# A minibinder on the strand edge of a Morganella morganii regulator

The starting design was a 70-residue minibinder that laid its first strand along the C-terminal strand of its target, a helix-turn-helix transcriptional regulator from Morganella morganii. Its other strands covered a neighbouring target loop. All structures and binding effects described here were predicted by a model, and none was measured.

Target sequence: MTFADRLNLAMKMRGFTQVELAEAADMAQPSIWKLTSGKAKSSRKIVEISNALRVDPVWLSTGEGDVPDFLKSDKAKDGIPVKDFKPREVAEWDSSTPLDDDEVEVPYYKSIELAAGNGCNGGSDNNGYKLRFSRSTLRRYGISPKDVASFPVHGNSMEPIIPNGTTVFVNRGDKRIVDGGIYFIEQDGLLRIKLLYRQPGKLIIKSYNSVDFPDEEADPETVKIVGRVFNISVMLI

Starting binder: QAIRFSFFLEEFSDDYMREVAEELDEFEPLASFTSENGYRYVAVRDEDGDLYLFILDGDELVGLLPPFRQ

Predicted complex (target, then binder):
């Protein structure tokens, strides 16, 4: 990649026009155009440009050094490291309100450490983090309430079907792979939501957003099935 | 006022998706949001009062999630 290539990429990924970048870096817009077009190969304002774009100036100028987050490996983009998992804050319902006959409480896990300790028994850190779910809905699908857990969605690999910022409901009692099923999995220290397909001696891992997240092949022994995703919860206006 | 909606992740046939897509205007929209990538997520109600989630890319129905029975 040339300097102009890195500059154009960073502007695209950070959502800057030439005018906006010129203003942020205190430069004339024609000076930005010379850099983006490749007519100028360097700038004495490299630090200001890099700060505005939130990239390392060594990377922008040379392609070396700390790469920006939008160029990090697809594995890091397509999942959350177990140790870095920070669940979204869930607005607390009025937990003092009694459950009616068609409601059950299900745990909301803040981190995989609680779920990995035994998804069913890791409830000590989820005090005050309860979501109510319809008992009739669970009965319709033959799902035991004790096996249900909910998790916030981070990333867009399952877009458009499962968008970033929703909550998924996982049946931890259902770990059998049915081709085309949606699963919450742990792989190489990452939590991921994927479509799974079996093939002889291997597992095919697919995303609904296949353009940005191509199909993968994995050794089945390297993939831990947390459970089958069966429901999403969205906040709409 | 934001309202929480729940939908099942259940596979519909392509034929059923096409049938629904031909009659989108027969569903009553209740609430929606637009994702950062421009997909529109619309909670709708059919004639029988059943709720569905429509997922739209412009005018095209690209996803449909089954009713949440209340």
């Amino acid at each position: 990649m040339t300097f102009a290539d890195r500059l154009n990429l960073a502007m695209k990924m950070r959502g800057f026009t030439q005018v906006e970048l010129a203003e942020a870096a205190d430069m004339a817009q024609p000076s930005i155009w010379k850099l983006t077009s490749g007519k100028a190969k360097s700038s004495r304002k490299i630090v200001e440009i890099s700060n505005a774009l939130r990239v390392d100036p060594v990377w922008l100028s040379t392609g070396e050094g700390d790469v920006p987050d939008f160029l990090k490996s697809d594995k890091a983009k397509d999942g959350i490291p177990v140790k870095d998992f920070k669940p979204r804050e869930v607005a607390e319902w009025d937990s003092s309100t009694p459950l009616d006959d068609d409601e059950v409480e299900v745990p909301y896990y803040k981190s995989i450490e609680l779920a990995a300790g035994n998804g069913c028994n890791g409830g000590s850190d989820n005090n005050g983090y309860k979501l109510r779910f319809s008992r009739s809905t669970l009965r319709r699908y033959g799902i035991s309430p004790k096996d249900v857990a909910s998790f916030p969605v981070h990333g867009n690999s399952m877009e458009p079907i499962i968008p970033n910022g929703t909550t998924v409901f996982v049946n931890r009692g259902d770990k059998r792979i049915v081709d085309g099923g949606i699963y919450f999995i742990e792989q190489d220290g990452l939590l991921r939501i994927k479509l799974l397909y079996r093939q002889p001696g291997k597992l095919i891992i697919k995303s609904y957003n296949s353009v940005d997240f191509p199909d993968e092949e994995a050794d089945p022994e390297t993939v831990k099935i947390v459970g089958r995703v069966f429901n999403i919860s969205v906040m709409l206006i | 006022q934001a309202i929480r909606f729940s939908f099942f992740l259940e596979e519909f046939s392509d034929d059923y998706m096409r049938e629904v897509a031909e009659e989108l205007d027969e569903f009553e929209p209740l609430a929606s949001f637009t994702s950062e990538n421009g997909y529109r997520y619309v909670a709708v109600r059919d004639e029988d009062g059943d709720l569905y989630l429509f997922i739209l890319d412009g005018d095209e129905l690209v996803g449909l999630l089954p009713p949440f029975r209340q």

Binder residues Ile3, Phe5, Phe7 and Leu9 made backbone hydrogen bonds with the target's Leu236, Val234, Ile232 and Phe230, respectively. At the target loop, the binder's Ser35 and Asn37 hydrogen-bonded to Glu159, while its Tyr39, Tyr41, Ile55 and Val62 gathered around Pro160.

## The hydrophobic pocket and its surroundings

The L9F variant was inferior to the starting design by the score. Binder Leu9, just past the first strand, had nestled among the target's Ile162, Ile182 and Val229 through Ile232. Phenylalanine kept those neighbours and reached target Ile161, but lost the backbone bond to Phe230. The larger ring probably fitted only at the expense of strand pairing.

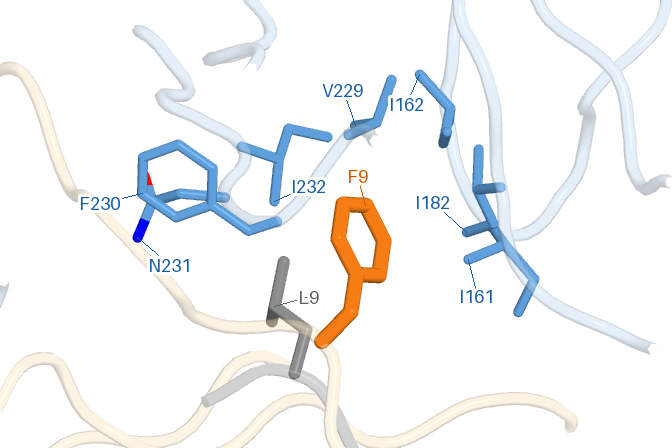
L9F beside target Ile161, Ile162, Ile182 and Phe230, with the old side chain gray, the new one orange and target residues blue. Only one of the repeated predictions is pictured each time, with dashes for its possible hydrogen bonds; the discussion ignores those that don't recur across predictions.

Combining A21L/A31I/N37R gave a far inferior score. In the binder, helical Ala21 had made no stable target contact, Ala31 had lain against target Leu236 and Ile237, and Asn37 had bonded to target Glu159. The variant could not be placed reliably on the target. Crowding at position 31 was plausible, but no single change could be blamed.

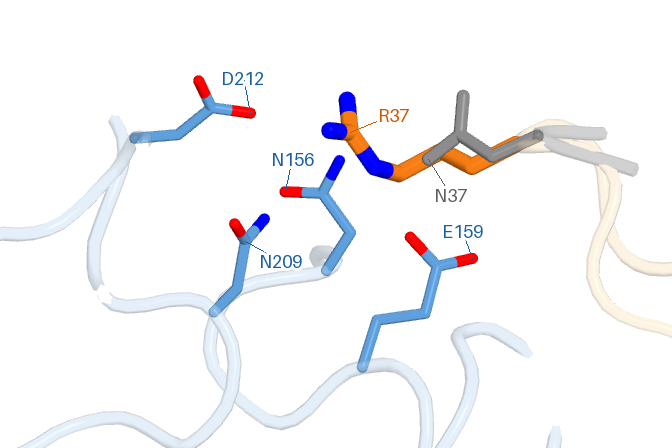
N37R superimposed on the earlier pose, near target Asn156, Glu159, Asn209 and Asp212.

F7M/F8E/N37G was also far inferior by the score, and its binding mode was uncertain. Binder Phe7 had rested on target Val234, and Phe8 on target Tyr141 and Phe230. The variant removed both rings, put a charge where an aromatic contact had been, and deleted the side chain that bonded to target Glu159. Any of these could have contributed.

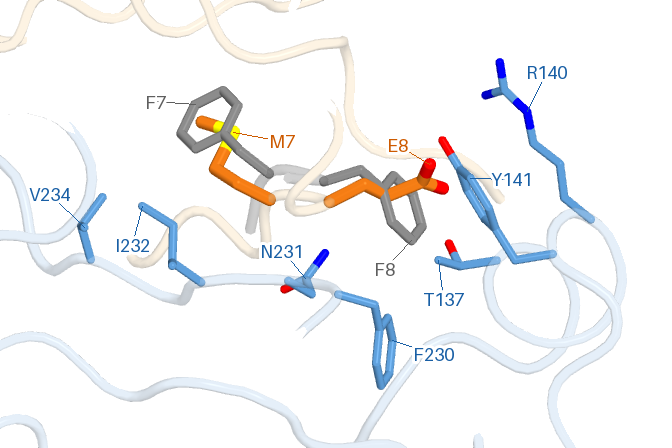
F7M and F8E superimposed on the earlier pose, with target Tyr141, Phe230, Ile232 and Val234.

## The first strand and nearby loops

S6V scored as inferior to the starting design. Binder Ser6 had only grazed the target's Phe133 and Asn231 through Ser233. Valine still brushed the latter stretch, and the binder shifted. Valine usually suits strands, so its inability to offer a side-chain hydrogen bond near these polar residues may have mattered more.

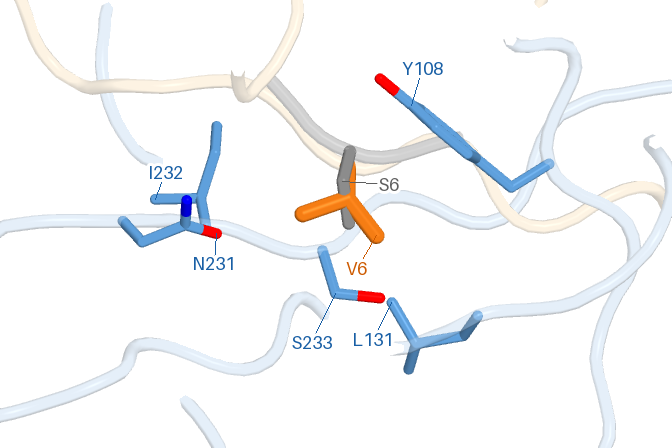
S6V near target Asn231, Ile232 and Ser233, with the old binder superimposed on the new pose.

With R4I, the score was again inferior. Both side chains lay against target Met235, but the binder moved. Its Ser6 gained a hydrogen bond to target Ser233 and its Phe33 met Val234, while its Ser32 lost the backbone bond to target Ile237. That loss of pairing on the binder's second strand may have outweighed the gains.

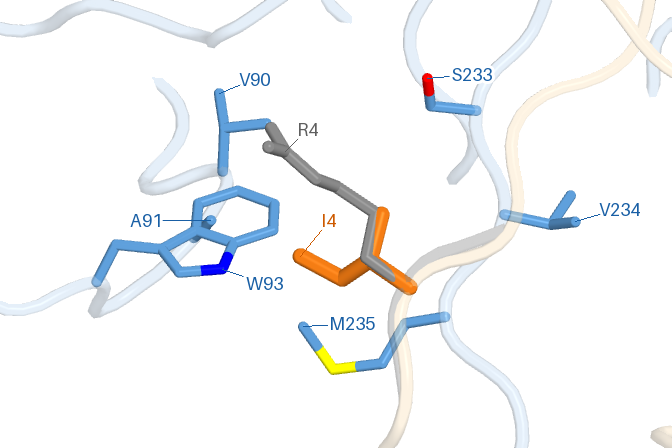
R4I near target Trp93, Ser233 and Met235, with the old binder superimposed on the new pose.

N37S was about level by the score and was not kept. Serine in this binder loop preserved the hydrogen bond to target Glu159 without asparagine's additional packing. The pose shifted, and binder Ser35 lost its own bond to Glu159, suggesting that a small hydrogen-bond donor at position 37 was sufficient.

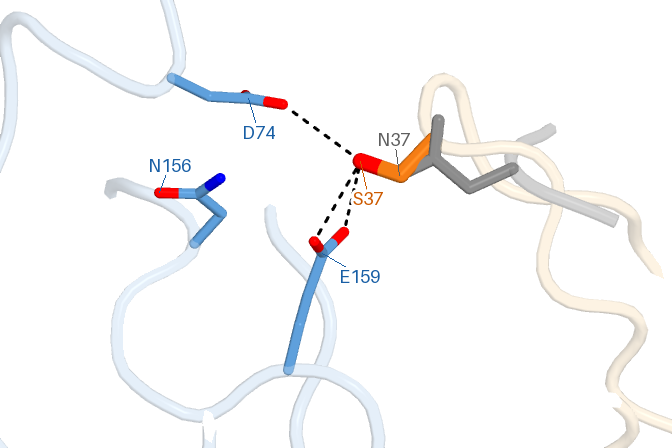
N37S with target Asp74, Asn156 and Glu159.

E10H was superior by the score and became the working design. Neither glutamate nor histidine at this binder loop position held a lasting target contact, so direct contacts did not explain the gain. The binder did settle differently, possibly in response to losing the negative charge.

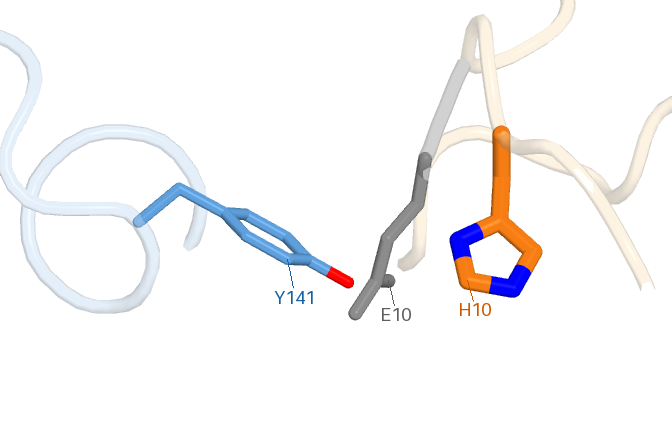
E10H shown with target Tyr141.

## The strand pairing and the binder's C-terminal region

Against this new working design, S6N/N37F/F68L was inferior by the score. Binder Ser6 had by now been touching target Leu131 and bonding to Asn231; asparagine gave up Leu131 and bonded to both Asn231 and Ser233. Binder Phe37 lay against target Asn156 and Glu159 but lacked the former hydrogen bond. In the binder's tail, Leu68 kept target Phe133 and Thr137 while losing Leu138, Tyr141 and Phe230. The separate effects could not be untangled.

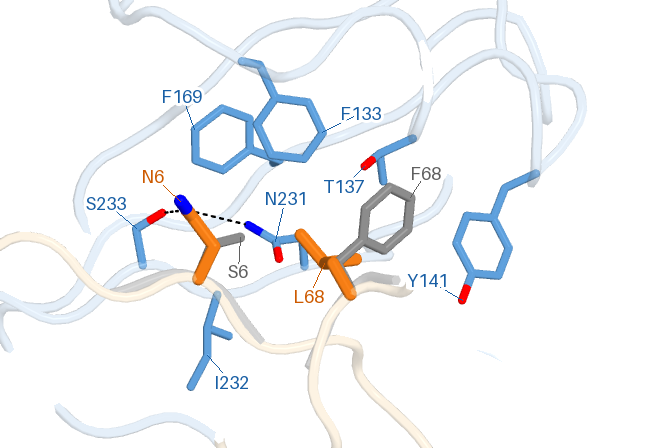
F68L and S6N near target Phe133, Thr137, Asn231 and Ser233, with the old binder superimposed on the new pose.

V62I produced an inferior score. On the binder's fifth strand, both valine and isoleucine touched target Pro160. Elsewhere, binder Arg4 gained contact with target Ser233, and binder Phe68 with Asn231. The contacts offered no clear reason why the extra carbon was unfavorable.

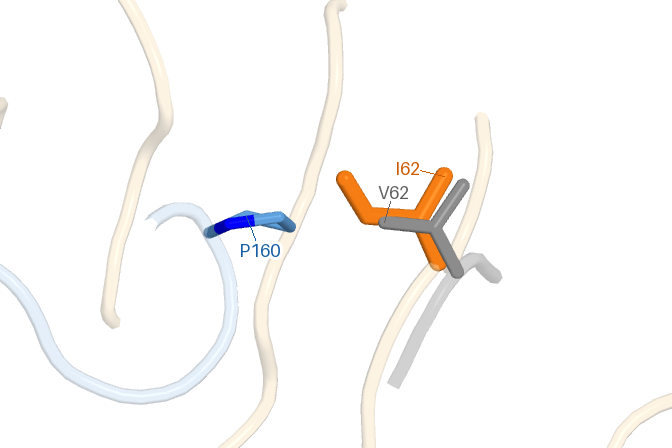
V62I beside target Pro160.

By the score, S6A was far inferior. Alanine kept the contact with target Leu131 but lost the hydrogen bond to Asn231. New contacts from binder Ala2 to target Met235 and binder Phe68 to Asn231 did not compensate. Since only a hydroxyl was removed, this pointed to a need for hydrogen bonding at position 6, consistent with the valine result.

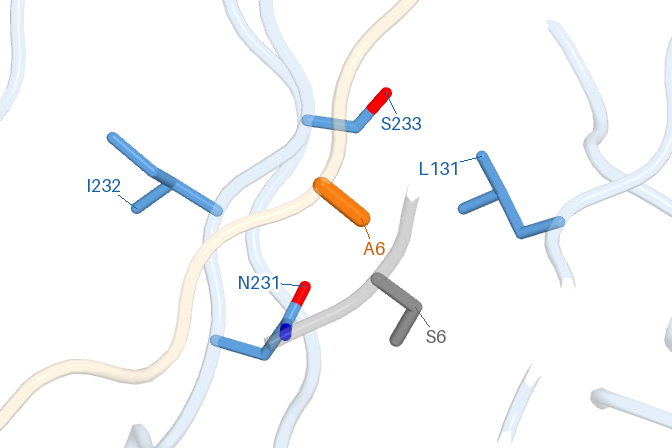
S6A with target Leu131, Asn231, Ile232 and Ser233.

Q1S/I3R/S6N roughly tied with the working design and was set aside. The binder's first residue still only skimmed the target's C-terminus, and Arg3 retained the backbone bond to target Leu236. Binder Asn6 traded serine's contacts with target Leu131 and Asn231 for a hydrogen bond to Ser233. Another polar residue thus seemed tolerable there, although the accompanying changes could have masked a cost.

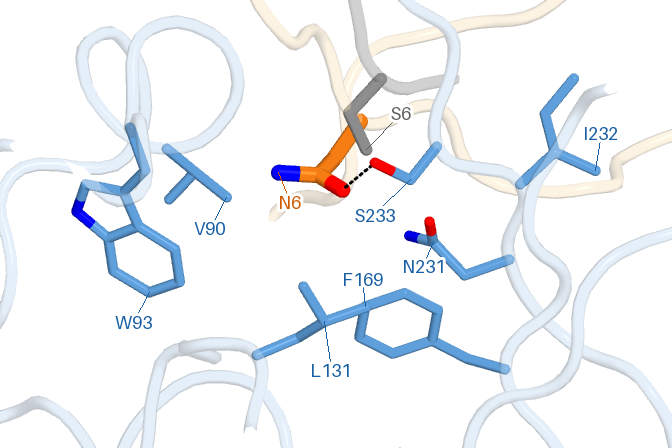
S6N near target Leu131, Asn231 and Ser233.

I3R/N37S/P67G proved superior by the score, and all three changes joined His10 in the working design. Binder Arg3 kept the backbone bond to target Leu236, and Ser37 kept the hydrogen bond to target Glu159. Neither proline nor glycine at binder position 67 had a stable contact. Binder Phe8 gained target Thr137, while Phe68 let go of target Leu138 and Phe230. Glycine may have loosened the tail, but the gain could not be assigned to one change.

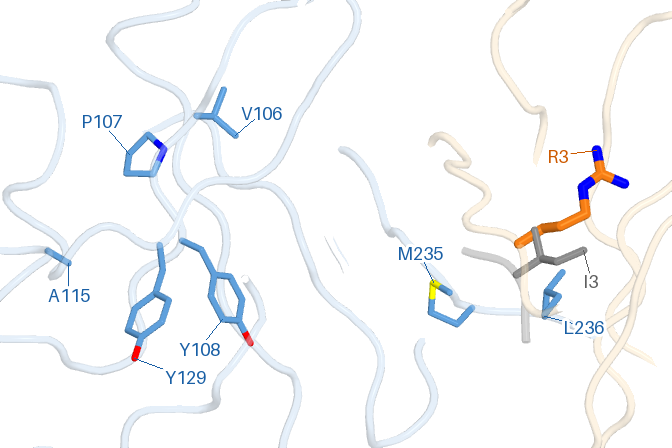
I3R near target Tyr108, Tyr129, Met235 and Leu236.

## Facing the target helix

The single change F68T was superior by the score and was carried forward. Phenylalanine had been leaning on target Phe133, whereas threonine sat against Thr137 in the target helix, which binder Phe8 no longer touched. A small polar residue may have suited this edge of the interface better than a large ring with little left to bury it.

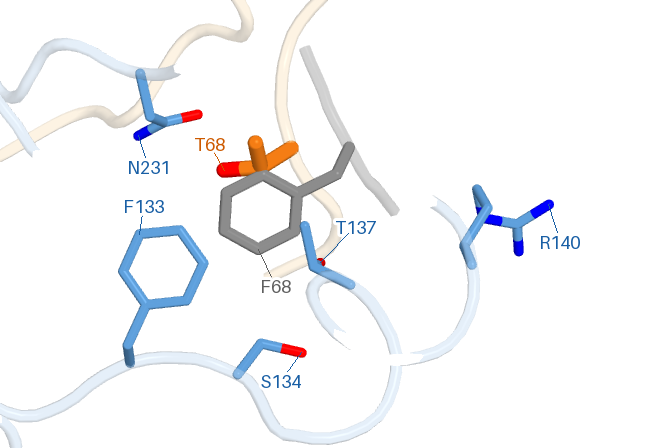
F68T with target Phe133, Ser134, Thr137 and Arg140.

F8M left the score essentially unchanged, so the binder retained Phe8. Methionine covered the same target residues, Tyr141 and Phe230, although the backbone hydrogen bond to target Asn231 disappeared. Hydrophobic bulk appeared to matter more here than aromaticity.

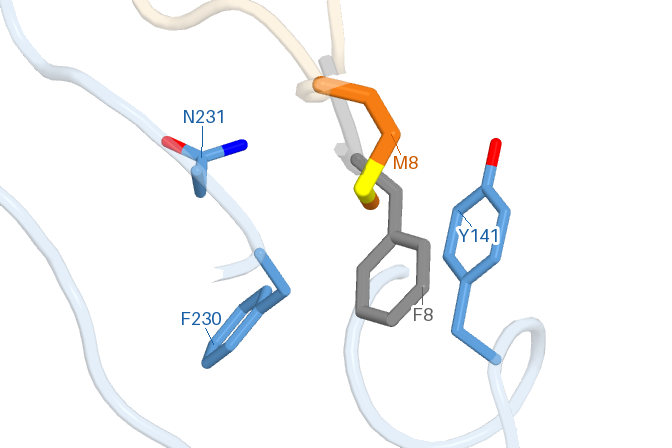
F8M beside target Tyr141, Phe230 and Asn231.

The reversion H10E was inferior by the score. Glutamate formed a hydrogen bond to target Tyr141 where histidine had no lasting contact, and binder Phe7 and Phe8 gained packing on target Val234 and Thr137, respectively. However, binder Ser6 lost its bond to target Asn231, and Thr68 left target Thr137. The Ser6 loss echoed S6A and may have accounted for the decline.

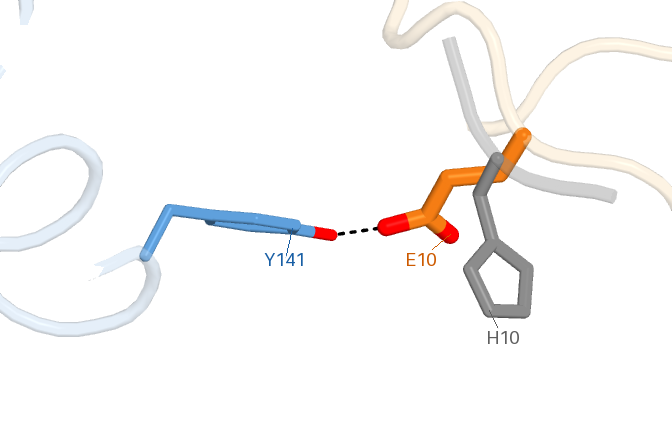
H10E shown with target Tyr141.

## The whole interface

The best design carried I3R/E10H/N37S/P67G/F68T. It was far superior to the start by the score, and its interface was predicted with confidence.

Final binder: QARRFSFFLHEFSDDYMREVAEELDEFEPLASFTSESGYRYVAVRDEDGDLYLFILDGDELVGLLPGTRQ

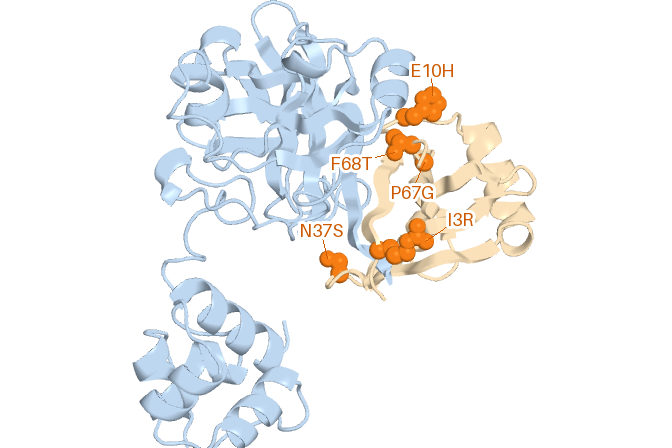
The final complex, with the target pale blue, the binder pale orange and side chains that differ from the start as orange spheres.

The predictions favored a binder that preserved backbone pairing with the target's C-terminal strand through binder positions 3, 5, 7, 9 and 32. They preferred leucine to phenylalanine in the pocket at position 9, and accepted phenylalanine or methionine at position 8 against target Tyr141 and Phe230. Serine served as a hydrogen-bond partner at position 6, for target Asn231, and at position 37, for target Glu159. The binder's Tyr39, Tyr41 and Ile55 remained around target Pro160, though they were never varied.

At the margins, the predictions favored histidine over glutamate at binder position 10 and, alongside Gly67, threonine over phenylalanine at 68. They argued against alanine or valine at position 6, isoleucine in place of Arg4 or Val62, and extra packing gained at the cost of a backbone bond between the paired strands.